Changes at the interface between a nanobody and a DUF3907 family protein

The surface that the binder covers is a patch of helices on a DUF3907 family protein from Bacillaceae. It is mixed in character: acidic side chains sit beside nonpolar ones, with polar glutamines and asparagines, an arginine and a pair of small glycine and alanine positions among them. The binder is a nanobody, a single antibody domain that reaches its target mainly through three loops, CDR1, CDR2 and CDR3. Everything said here about structure and binding is computed, not measured in a laboratory.

The target sequence, which may be one domain of the full protein, is: MNEFMMGTQVQRIHSFLEEVIIQLEEYLNSVTIHTLLKEKPGDRVYYEGLFSNLRRLVVYCEEGLDASASVLQHDSFKMDIAEKVLYKIYHKCIIQYYSPRYNLWFEDLRISYPEESVIRFRQEPPDCFAELLRNVEGDFHGAREDLAEFETEYRHRRLSSKG

The starting nanobody sequence is: EVQLVESGGGLVQPGGSLRLSCTTSTSLFLIARAGWYRQAPGKQRELVASISFFGRTNYADSMKGRFTISRDNARNTVFLEMNNLTTEDTAVYYCNAEVFEVGLDTSDYWGQGTQVTVSS

Computed backbone of the complex, before any changes:
Amino acid sequence: MNEFMMGTQVQRIHSFLEEVIIQLEEYLNSVTIHTLLKEKPGDRVYYEGLFSNLRRLVVYCEEGLDASASVLQHDSFKMDIAEKVLYKIYHKCIIQYYSPRYNLWFEDLRISYPEESVIRFRQEPPDCFAELLRNVEGDFHGAREDLAEFETEYRHRRLSSKG
Amino acid sequence: EVQLVESGGGLVQPGGSLRLSCTTSTSLFLIARAGWYRQAPGKQRELVASISFFGRTNYADSMKGRFTISRDNARNTVFLEMNNLTTEDTAVYYCNAEVFEVGLDTSDYWGQGTQVTVSS
Repeated sequence: MNEFMMGTQVQRIHSFLEEVIIQLEEYLNSVTIHTLLKEKPGDRVYYEGLFSNLRRLVVYCEEGLDASASVLQHDSFKMDIAEKVLYKIYHKCIIQYYSPRYNLWFEDLRISYPEESVIRFRQEPPDCFAELLRNVEGDFHGAREDLAEFETEYRHRRLSSKG
Repeated sequence: EVQLVESGGGLVQPGGSLRLSCTTSTSLFLIARAGWYRQAPGKQRELVASISFFGRTNYADSMKGRFTISRDNARNTVFLEMNNLTTEDTAVYYCNAEVFEVGLDTSDYWGQGTQVTVSS
């Protein structure tokens, strides 16, 4: 992949992070576990875990946003730095969306896009939390597809250099 | 220079449907967001619908449920499917694209517009 194509890839990923951060933060600013449990019975410990994972995802996405912006704003485009940033975004943001800590929600590998959500929950989640994950699922799917070839090639280069 | 060419406008009866097409001279992979705007005589231009690079759509409230924006990357084309049209939908419809520049900047490009007229 040449510098121009990687540069536009970083631009697309930066734009993706901006959009999903807005959605995730808006949810966290407007919904609390207290309010949810006041309106409908649910498992407080499970809800606390879900929200903890969501906050963690937001932090990773914000770190990725800052790192991608730095790459794009630098006086000269640093190809090796851009690669490391994209790899980190792939694994810290995108993969963590599909496989968060403790797998409190997870990707059902038996299901295929584009028509059905692949996200499943260990227990019954708040309806609005499930809706949030579904609403951003297309963004994470698109970003994963965009980075799929890059991640495969980068992983191969790292493995080959150890040989 | 990015060029946007709209097509699919015309005259239609109330309750009818139209599909607008916007063909771009550049790859849709360079477009951060594409959209459709409309302007009726004497009115300000207003957003109808937009679609992000990865497919997130945004609709003006009055268009929800009646209009659908989509994109075909292979044909470098953005579509607006309009259903259940009323005379209030009569306007010139403009295609817009925000195209990535160097760094974090984007530039807006506009088509020449296509007339949609809804009348008996």

Residues are numbered sequentially along each chain, so the nanobody numbers follow no antibody scheme. In the starting design, CDR2 does much of the work. Phe54 lies against target residues Ile13, Phe16, Gly142, Ala143 and Asp146, while Phe53 rests on Arg12. Arg56 forms a salt bridge with Asp139, a hydrogen bond to the backbone of Asn135 and a contact with Gln23. From CDR1, Arg33 pairs with Glu19. In CDR3, Phe100 covers Gln11 and Arg12, Leu104 sits among His14, Ala69, Leu72 and Gln73, and the backbones of Glu101 and Gly103 hydrogen-bond to Gln11.

The first mutant carries Phe54Ser in CDR2, replacing the ring that spans Ile13, Phe16, Gly142, Ala143 and Asp146 of the target. Computed binding goes down sharply, and the starting design remains the working design. The model does not place Ser54 reliably, so no new contacts can be read. Serine is small and polar, and probably cannot replace the nonpolar surface of the lost ring.

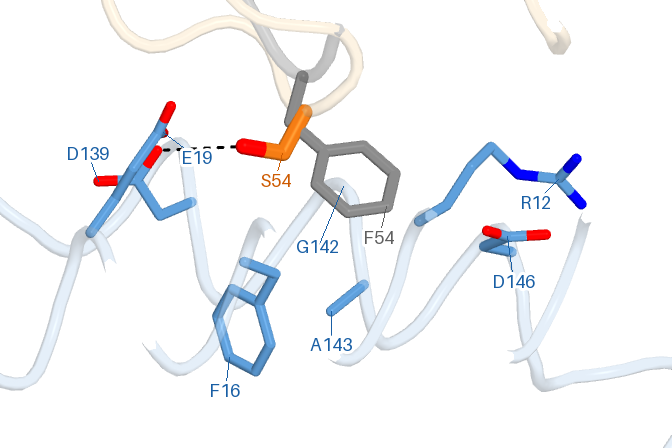
Close-up of Phe54Ser, with the old side chain in gray, the new one in orange and target residues including Arg12, Phe16, Ala143 and Asp146 in blue. In every panel, a dashed line is a polar contact in that particular model; only those that persist from model to model count as bonds in the text.

Phe54Tyr alters the same CDR2 position, again starting from the phenylalanine and its contacts with Ile13, Phe16, Gly142, Ala143 and Asp146. This mutant is predicted to bind far more tightly, and it becomes the working design. Tyr54 keeps the contacts with Phe16, Gly142, Ala143 and Asp146, exchanges Ile13 for Arg12, and gains a hydrogen bond to Asp146. Elsewhere, the Phe29 backbone bonds to Arg12, Phe53 reaches Ser15 and Arg56 bonds to Asn135, though Arg33 loses its salt bridge with Glu19. A likely reason is that tyrosine keeps the aromatic ring and adds a polar group beside an acidic residue.

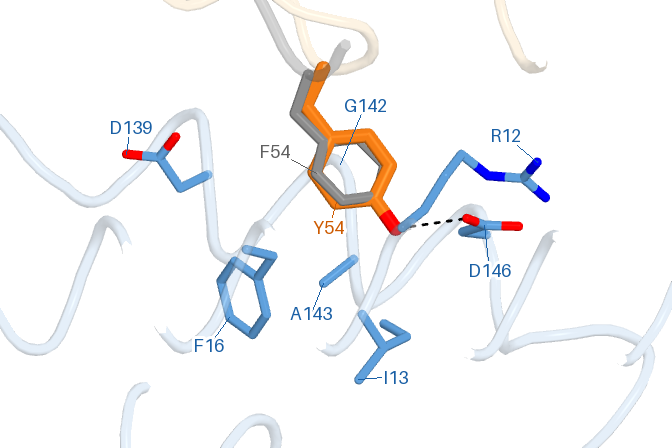
Close-up of Phe54Tyr with target residues including Arg12, Ile13, Phe16, Ala143 and Asp146.

Two substitutions come next, Arg56Phe in CDR2 and Glu101Asp in CDR3. In the working design, Arg56 forms salt bridges with Glu19 and Asp139, hydrogen-bonds to Asn135 and to its backbone, and lies against Glu19 and Gln23; Glu101 offers a backbone hydrogen bond to Gln11. The pair is predicted to weaken binding greatly, so the working design stands. Phe56 touches only Gln23 and Asp139, whereas Asp101 keeps its backbone bond. Arg33 recovers Glu19 and Leu104 gains Ala69, but Tyr54 loses Arg12. The uncharged ring cannot form the salt bridges of arginine, which probably contributes, although the two changes are not separated.

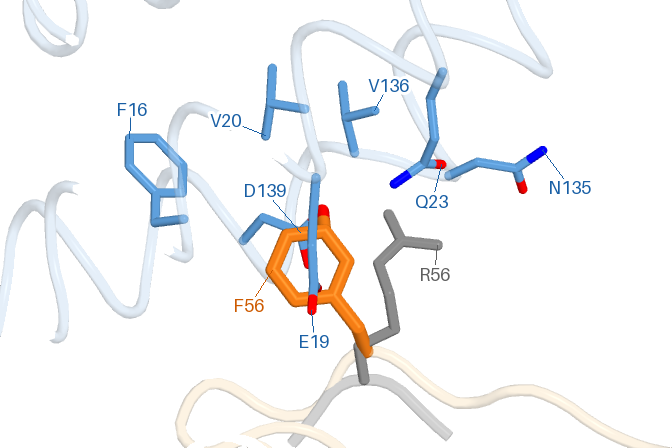
Close-up of Arg56Phe with target residues including Glu19, Gln23, Asn135 and Asp139.

Ala32Lys places a long, positively charged side chain in CDR1, where Ala32 has no steady contact with the target. Computed binding goes up plainly, and Lys32 is carried forward in the working design. The new side chain makes only light contact with Ser15 and Glu18. Attraction between lysine and the acidic Glu18 is a reasonable explanation, if a modest one given how slight the contact is.

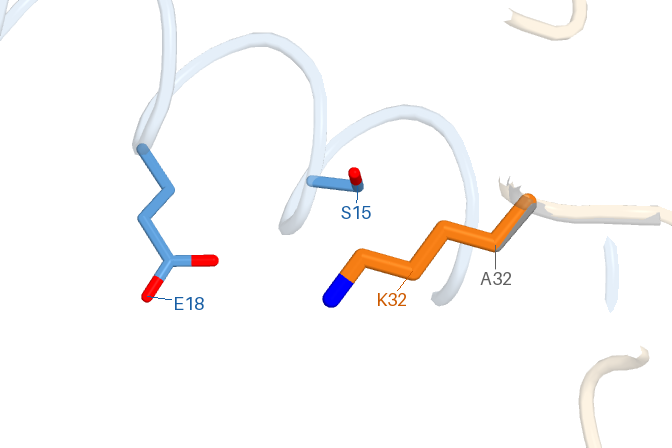
Close-up of Ala32Lys with target residues Ser15 and Glu18.

In CDR3, Leu104Pro replaces a side chain that rests on His14, Leu72 and Gln73. The mutant ranks lower by a plain margin in the predictions, and the working design is unchanged. Pro104 grazes Leu72 and no longer holds the other two residues, while Arg56 loses its contact with Gln23. Proline's smaller side chain probably covers less of this patch than leucine does.

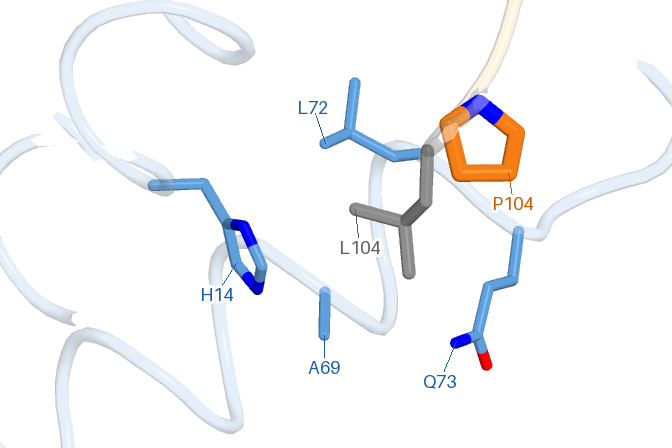
Close-up of Leu104Pro with target residues His14, Ala69, Leu72 and Gln73.

Another mutant combines Phe100Ala with Leu104Tyr, both in CDR3. Phe100 lies on Gln11 and Arg12, and Leu104 on His14, Leu72 and Gln73. Together the substitutions are predicted to be very harmful, and neither is kept. The model settles on no dependable position for either new side chain. Alanine removes most of the nonpolar surface at 100, which may account for part of the loss, but the share due to Tyr104 cannot be told.

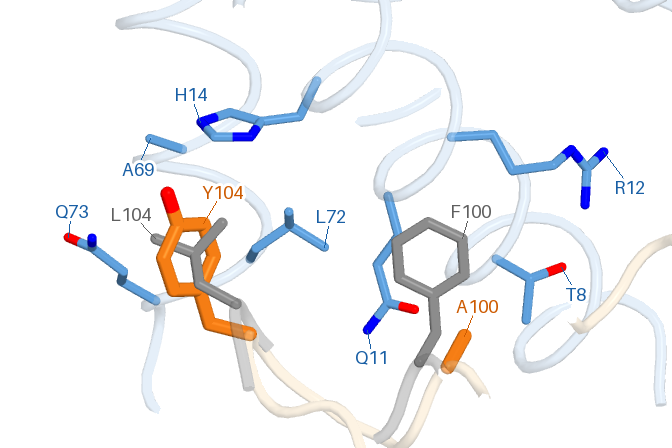
Close-up of Leu104Tyr and Phe100Ala with target residues including Gln11, Arg12, His14 and Leu72.

Leu30Pro and Leu104Gln are tried together, one in CDR1 and one in CDR3. Leu30 touches Phe4 and Thr8, while Leu104 has the same three neighbors as before. Computed binding drops by a large amount, leaving the working design as it is. Neither Pro30 nor Gln104 is placed with confidence, so their contacts explain little. Putting a polar glutamine where leucine meets Leu72 is one plausible cost.

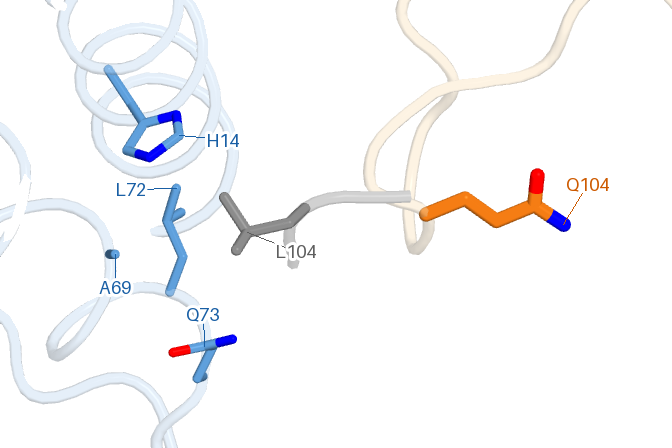
Close-up of Leu104Gln laid onto the earlier design's pose, with target residues His14, Ala69, Leu72 and Gln73.

Tyr54Lys returns to the center of CDR2, where Tyr54 contacts Arg12, Phe16, Gly142, Ala143 and Asp146 and hydrogen-bonds to Asp146. The lysine mutant is predicted to bind much more weakly and is not carried forward. Lys54 has no trustworthy modelled position. Its charge might suit Asp146, but it brings no aromatic ring and would sit near the like-charged Arg12, which probably matters more.

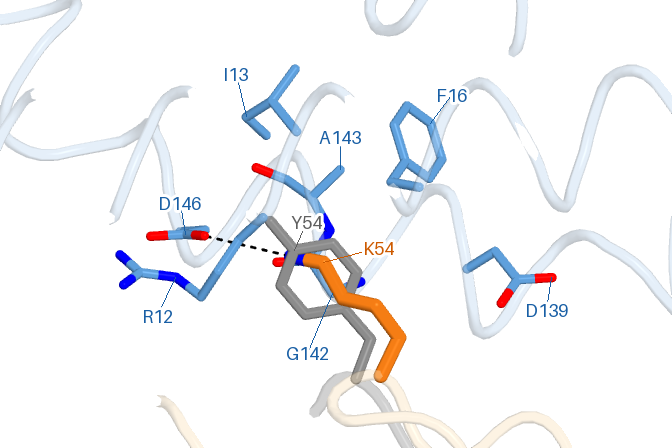
Close-up of Tyr54Lys with target residues including Arg12, Phe16, Ala143 and Asp146.

Phe53Val and Tyr54Phe change neighboring CDR2 residues at once. Phe53 rests on Arg12 and Ser15, and Tyr54 has the contacts just described. The pair looks harmless: predicted binding is about level, and the working design stays in place. Val53 keeps Arg12 but not Ser15. Phe54 regains Ile13 and retains the other packing contacts, without the hydrogen bond to Asp146. Lys32 now reaches Ser15 and Arg33 pairs with Glu19, while Arg56 gives up its salt bridge with Glu19. Retaining a large aromatic ring at 54 may preserve much of the interface, though one substitution could be offsetting the other.

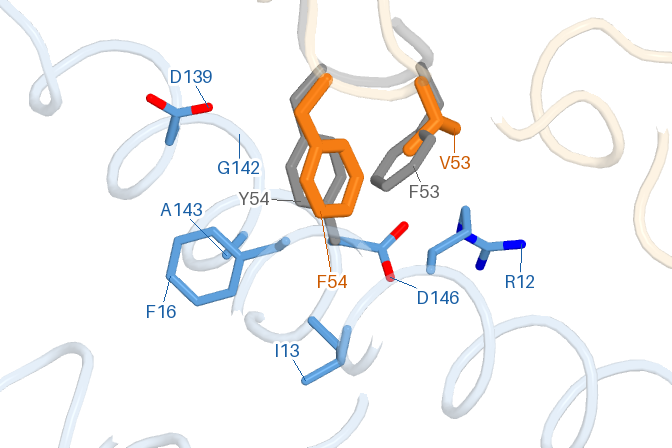
Close-up of Tyr54Phe and Phe53Val with target residues including Arg12, Ile13, Phe16 and Asp146.

The next mutant joins Tyr54His in CDR2 to Gly103Met in CDR3. Tyr54 again brings its ring and its bond to Asp146; Gly103 brings a backbone hydrogen bond to Gln11. This combination ranks far lower on computed binding, and the working design holds. His54 keeps the bond to Asp146 and touches Arg12, Gly142 and Ala143, but loses Phe16. Met103 keeps its backbone bond and adds Gln73. Arg33 regains Glu19, while Arg56 loses its bonds to Glu19 and to the Asn135 side chain. The smaller, more polar histidine ring probably serves the nonpolar part of the site less well, but the effect of Met103 is not isolated.

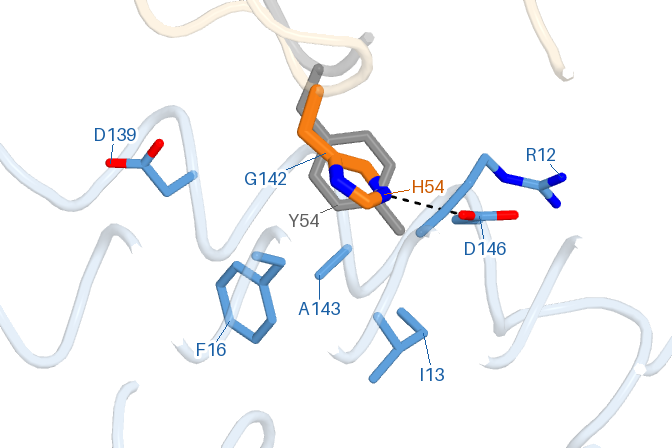
Close-up of Tyr54His with target residues including Arg12, Phe16, Gly142, Ala143 and Asp146.

Lys32Leu in CDR1 is paired with Val102Ala in CDR3. Lys32 lightly touches Ser15 and Glu18, and Val102 only brushes Gln11. The two together are predicted to weaken binding severely, so Lys32 and Val102 both stay. Leu32 retains a slight touch on Ser15 and none on Glu18, and Ala102 still brushes Gln11. Tyr54 moves from Arg12 toward Asp139. Losing a positive charge near Glu18 may hurt, yet these small shifts do not explain so large a fall.

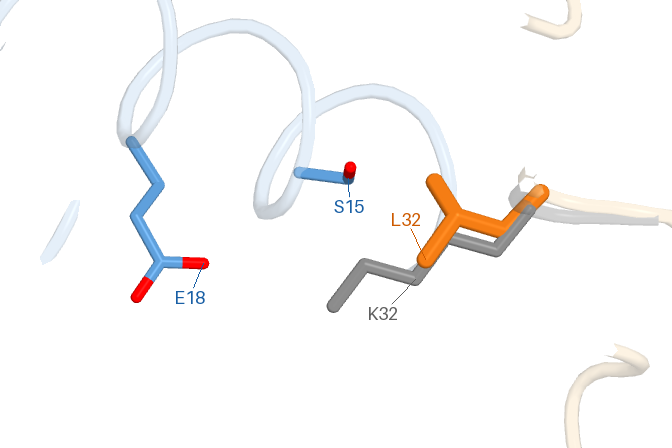
Close-up of Lys32Leu with target residues Ser15 and Glu18.

Arg56Asn and Phe100Tyr alter CDR2 and CDR3 together. Arg56 holds Glu19, Gln23, Asn135 and Asp139, and Phe100 lies on Gln11 and Arg12. Predicted binding is far weaker, and the working design is not replaced. Asn56 keeps only Asp139, through a hydrogen bond and packing. Tyr100 gains hydrogen bonds to Ser15 and to the backbone of Gln11, but loses Arg12, which Phe29 and Tyr54 also leave. Asparagine is shorter and uncharged, so the lost salt bridges are a likely part of the cause.

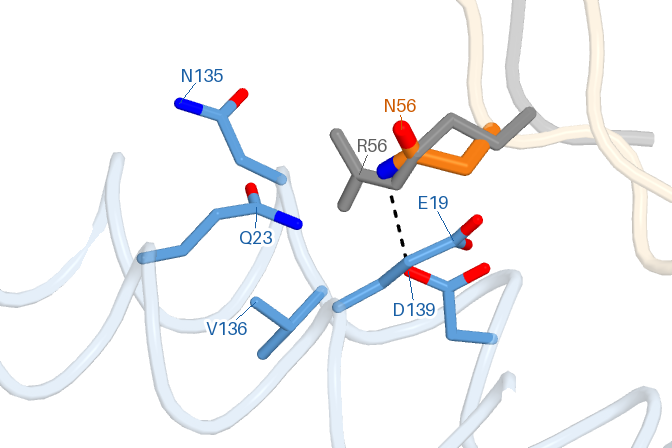
Close-up of Arg56Asn with target residues Glu19, Gln23, Asn135, Val136 and Asp139.

Tyr54Gln and Arg56Glu fall on two of the busiest CDR2 positions. Tyr54 supplies the ring and the bond to Asp146, and Arg56 the salt bridges to Glu19 and Asp139. Computed binding goes down steeply, and both original residues are retained. Neither new side chain is placed reliably. Glutamate reverses the charge opposite two acidic residues, so repulsion is a probable contributor, alongside the loss of the aromatic ring.

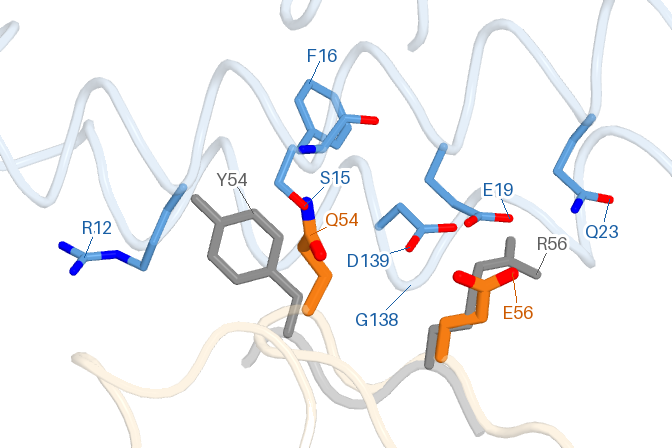
Close-up of Tyr54Gln and Arg56Glu laid onto the earlier design's pose, with target residues including Arg12, Phe16, Glu19 and Asp139.

Leu30Phe in CDR1 comes with Phe53Val in CDR2. Leu30 touches Phe4 and Thr8; Phe53 touches Arg12 and Ser15. The pair is predicted to strengthen binding by a plain margin, and both substitutions enter the working design. Phe30 keeps its two neighbors and adds Met5, while Phe29 gains Met5, Thr8 and Gln9. Val53 holds only Arg12, Tyr54 leaves Arg12, and Arg56 loses its salt bridge with Glu19. The larger aromatic surface at 30 is a likely source of the gain, although Val53 arrives with it and its share is unknown.

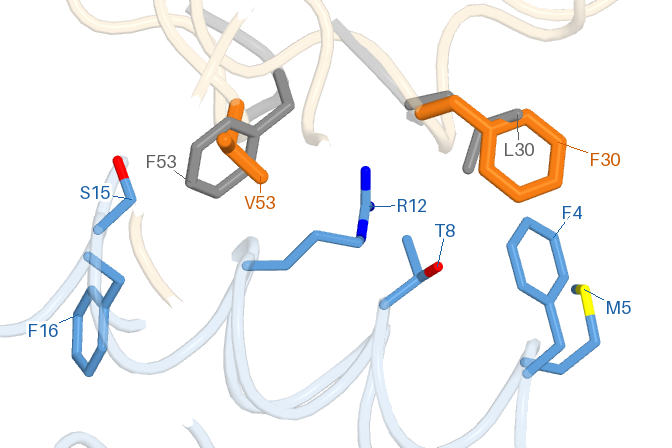
Close-up of Leu30Phe and Phe53Val with target residues including Phe4, Met5, Thr8, Arg12 and Ser15.

Val102His tests a CDR3 position at the margin, where Val102 barely meets Gln11. The substitution is predicted to be harmless, with no clear change, and valine remains in the working design. His102 makes the same faint contact with Gln11. A side chain so little engaged probably has little influence on binding.

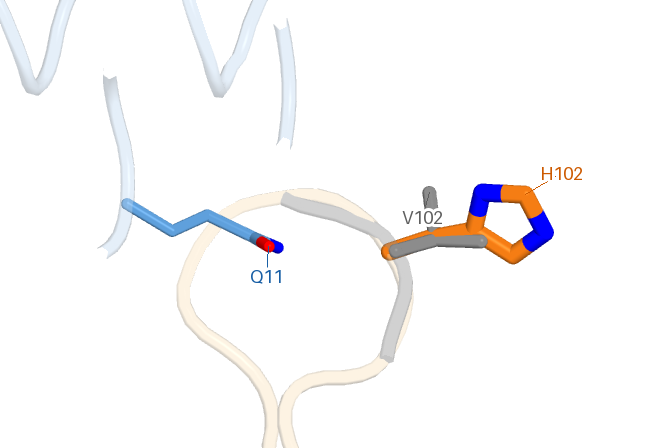
Close-up of Val102His with target residue Gln11.

Phe30Leu and Gly103Asp are combined in the new background. Phe30 touches Phe4, Met5 and Thr8, and Gly103 gives its backbone bond to Gln11. The mutant ranks much lower in predicted binding, and the working design is kept. Leu30 loses Met5, and Phe29 loses Met5, Thr8 and Gln9; Asp103 keeps the backbone bond, and Phe100 gains Ser15. Reduced nonpolar contact around CDR1 probably contributes, but the role of the added negative charge at 103 is not separated.

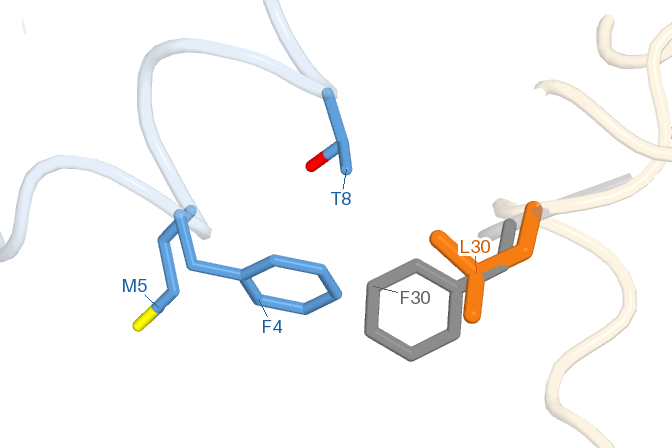
Close-up of Phe30Leu with target residues Phe4, Met5 and Thr8.

The best design overall therefore carries Leu30Phe, Ala32Lys, Phe53Val and Phe54Tyr, and its computed binding is far stronger than that of the start. Its sequence is: EVQLVESGGGLVQPGGSLRLSCTTSTSLFFIKRAGWYRQAPGKQRELVASISVYGRTNYADSMKGRFTISRDNARNTVFLEMNNLTTEDTAVYYCNAEVFEVGLDTSDYWGQGTQVTVSS

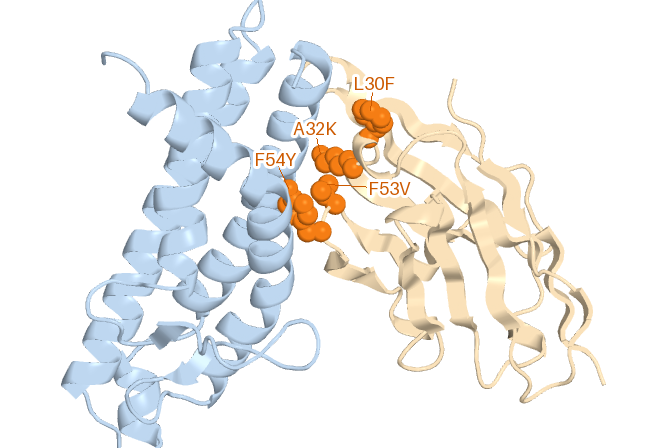
The whole final complex, with the target in pale blue, the binder in pale orange and the side chains that differ from the start as orange spheres.

For this target, the predictions favor an aromatic residue at binder position 54, set against Phe16, Gly142 and Ala143, with tyrosine also bonding to Asp146. Serine and lysine each fail there alone; histidine and glutamine fail only in pairs. Position 56 favors arginine, which meets Asp139, Asn135 and Gln23, and every replacement tried falls heavily, though always with a partner. Position 104 favors leucine against His14, Leu72 and Gln73: proline alone is worse, and tyrosine and glutamine appear in losing pairs.

At the edge, lysine at 32 suits acidic Glu18, and phenylalanine at 30 appears to suit Phe4, Met5 and Thr8, with the caveat that it arrives together with Val53. Phenylalanine at 100 is best left alone on present evidence, as are Glu101 and Gly103, whose backbones bond to Gln11. Position 102 tolerates histidine and seems to matter less. The main things to avoid are small or nonaromatic side chains at 54 and the loss of positive charge at 56, where the target presents its acidic residues.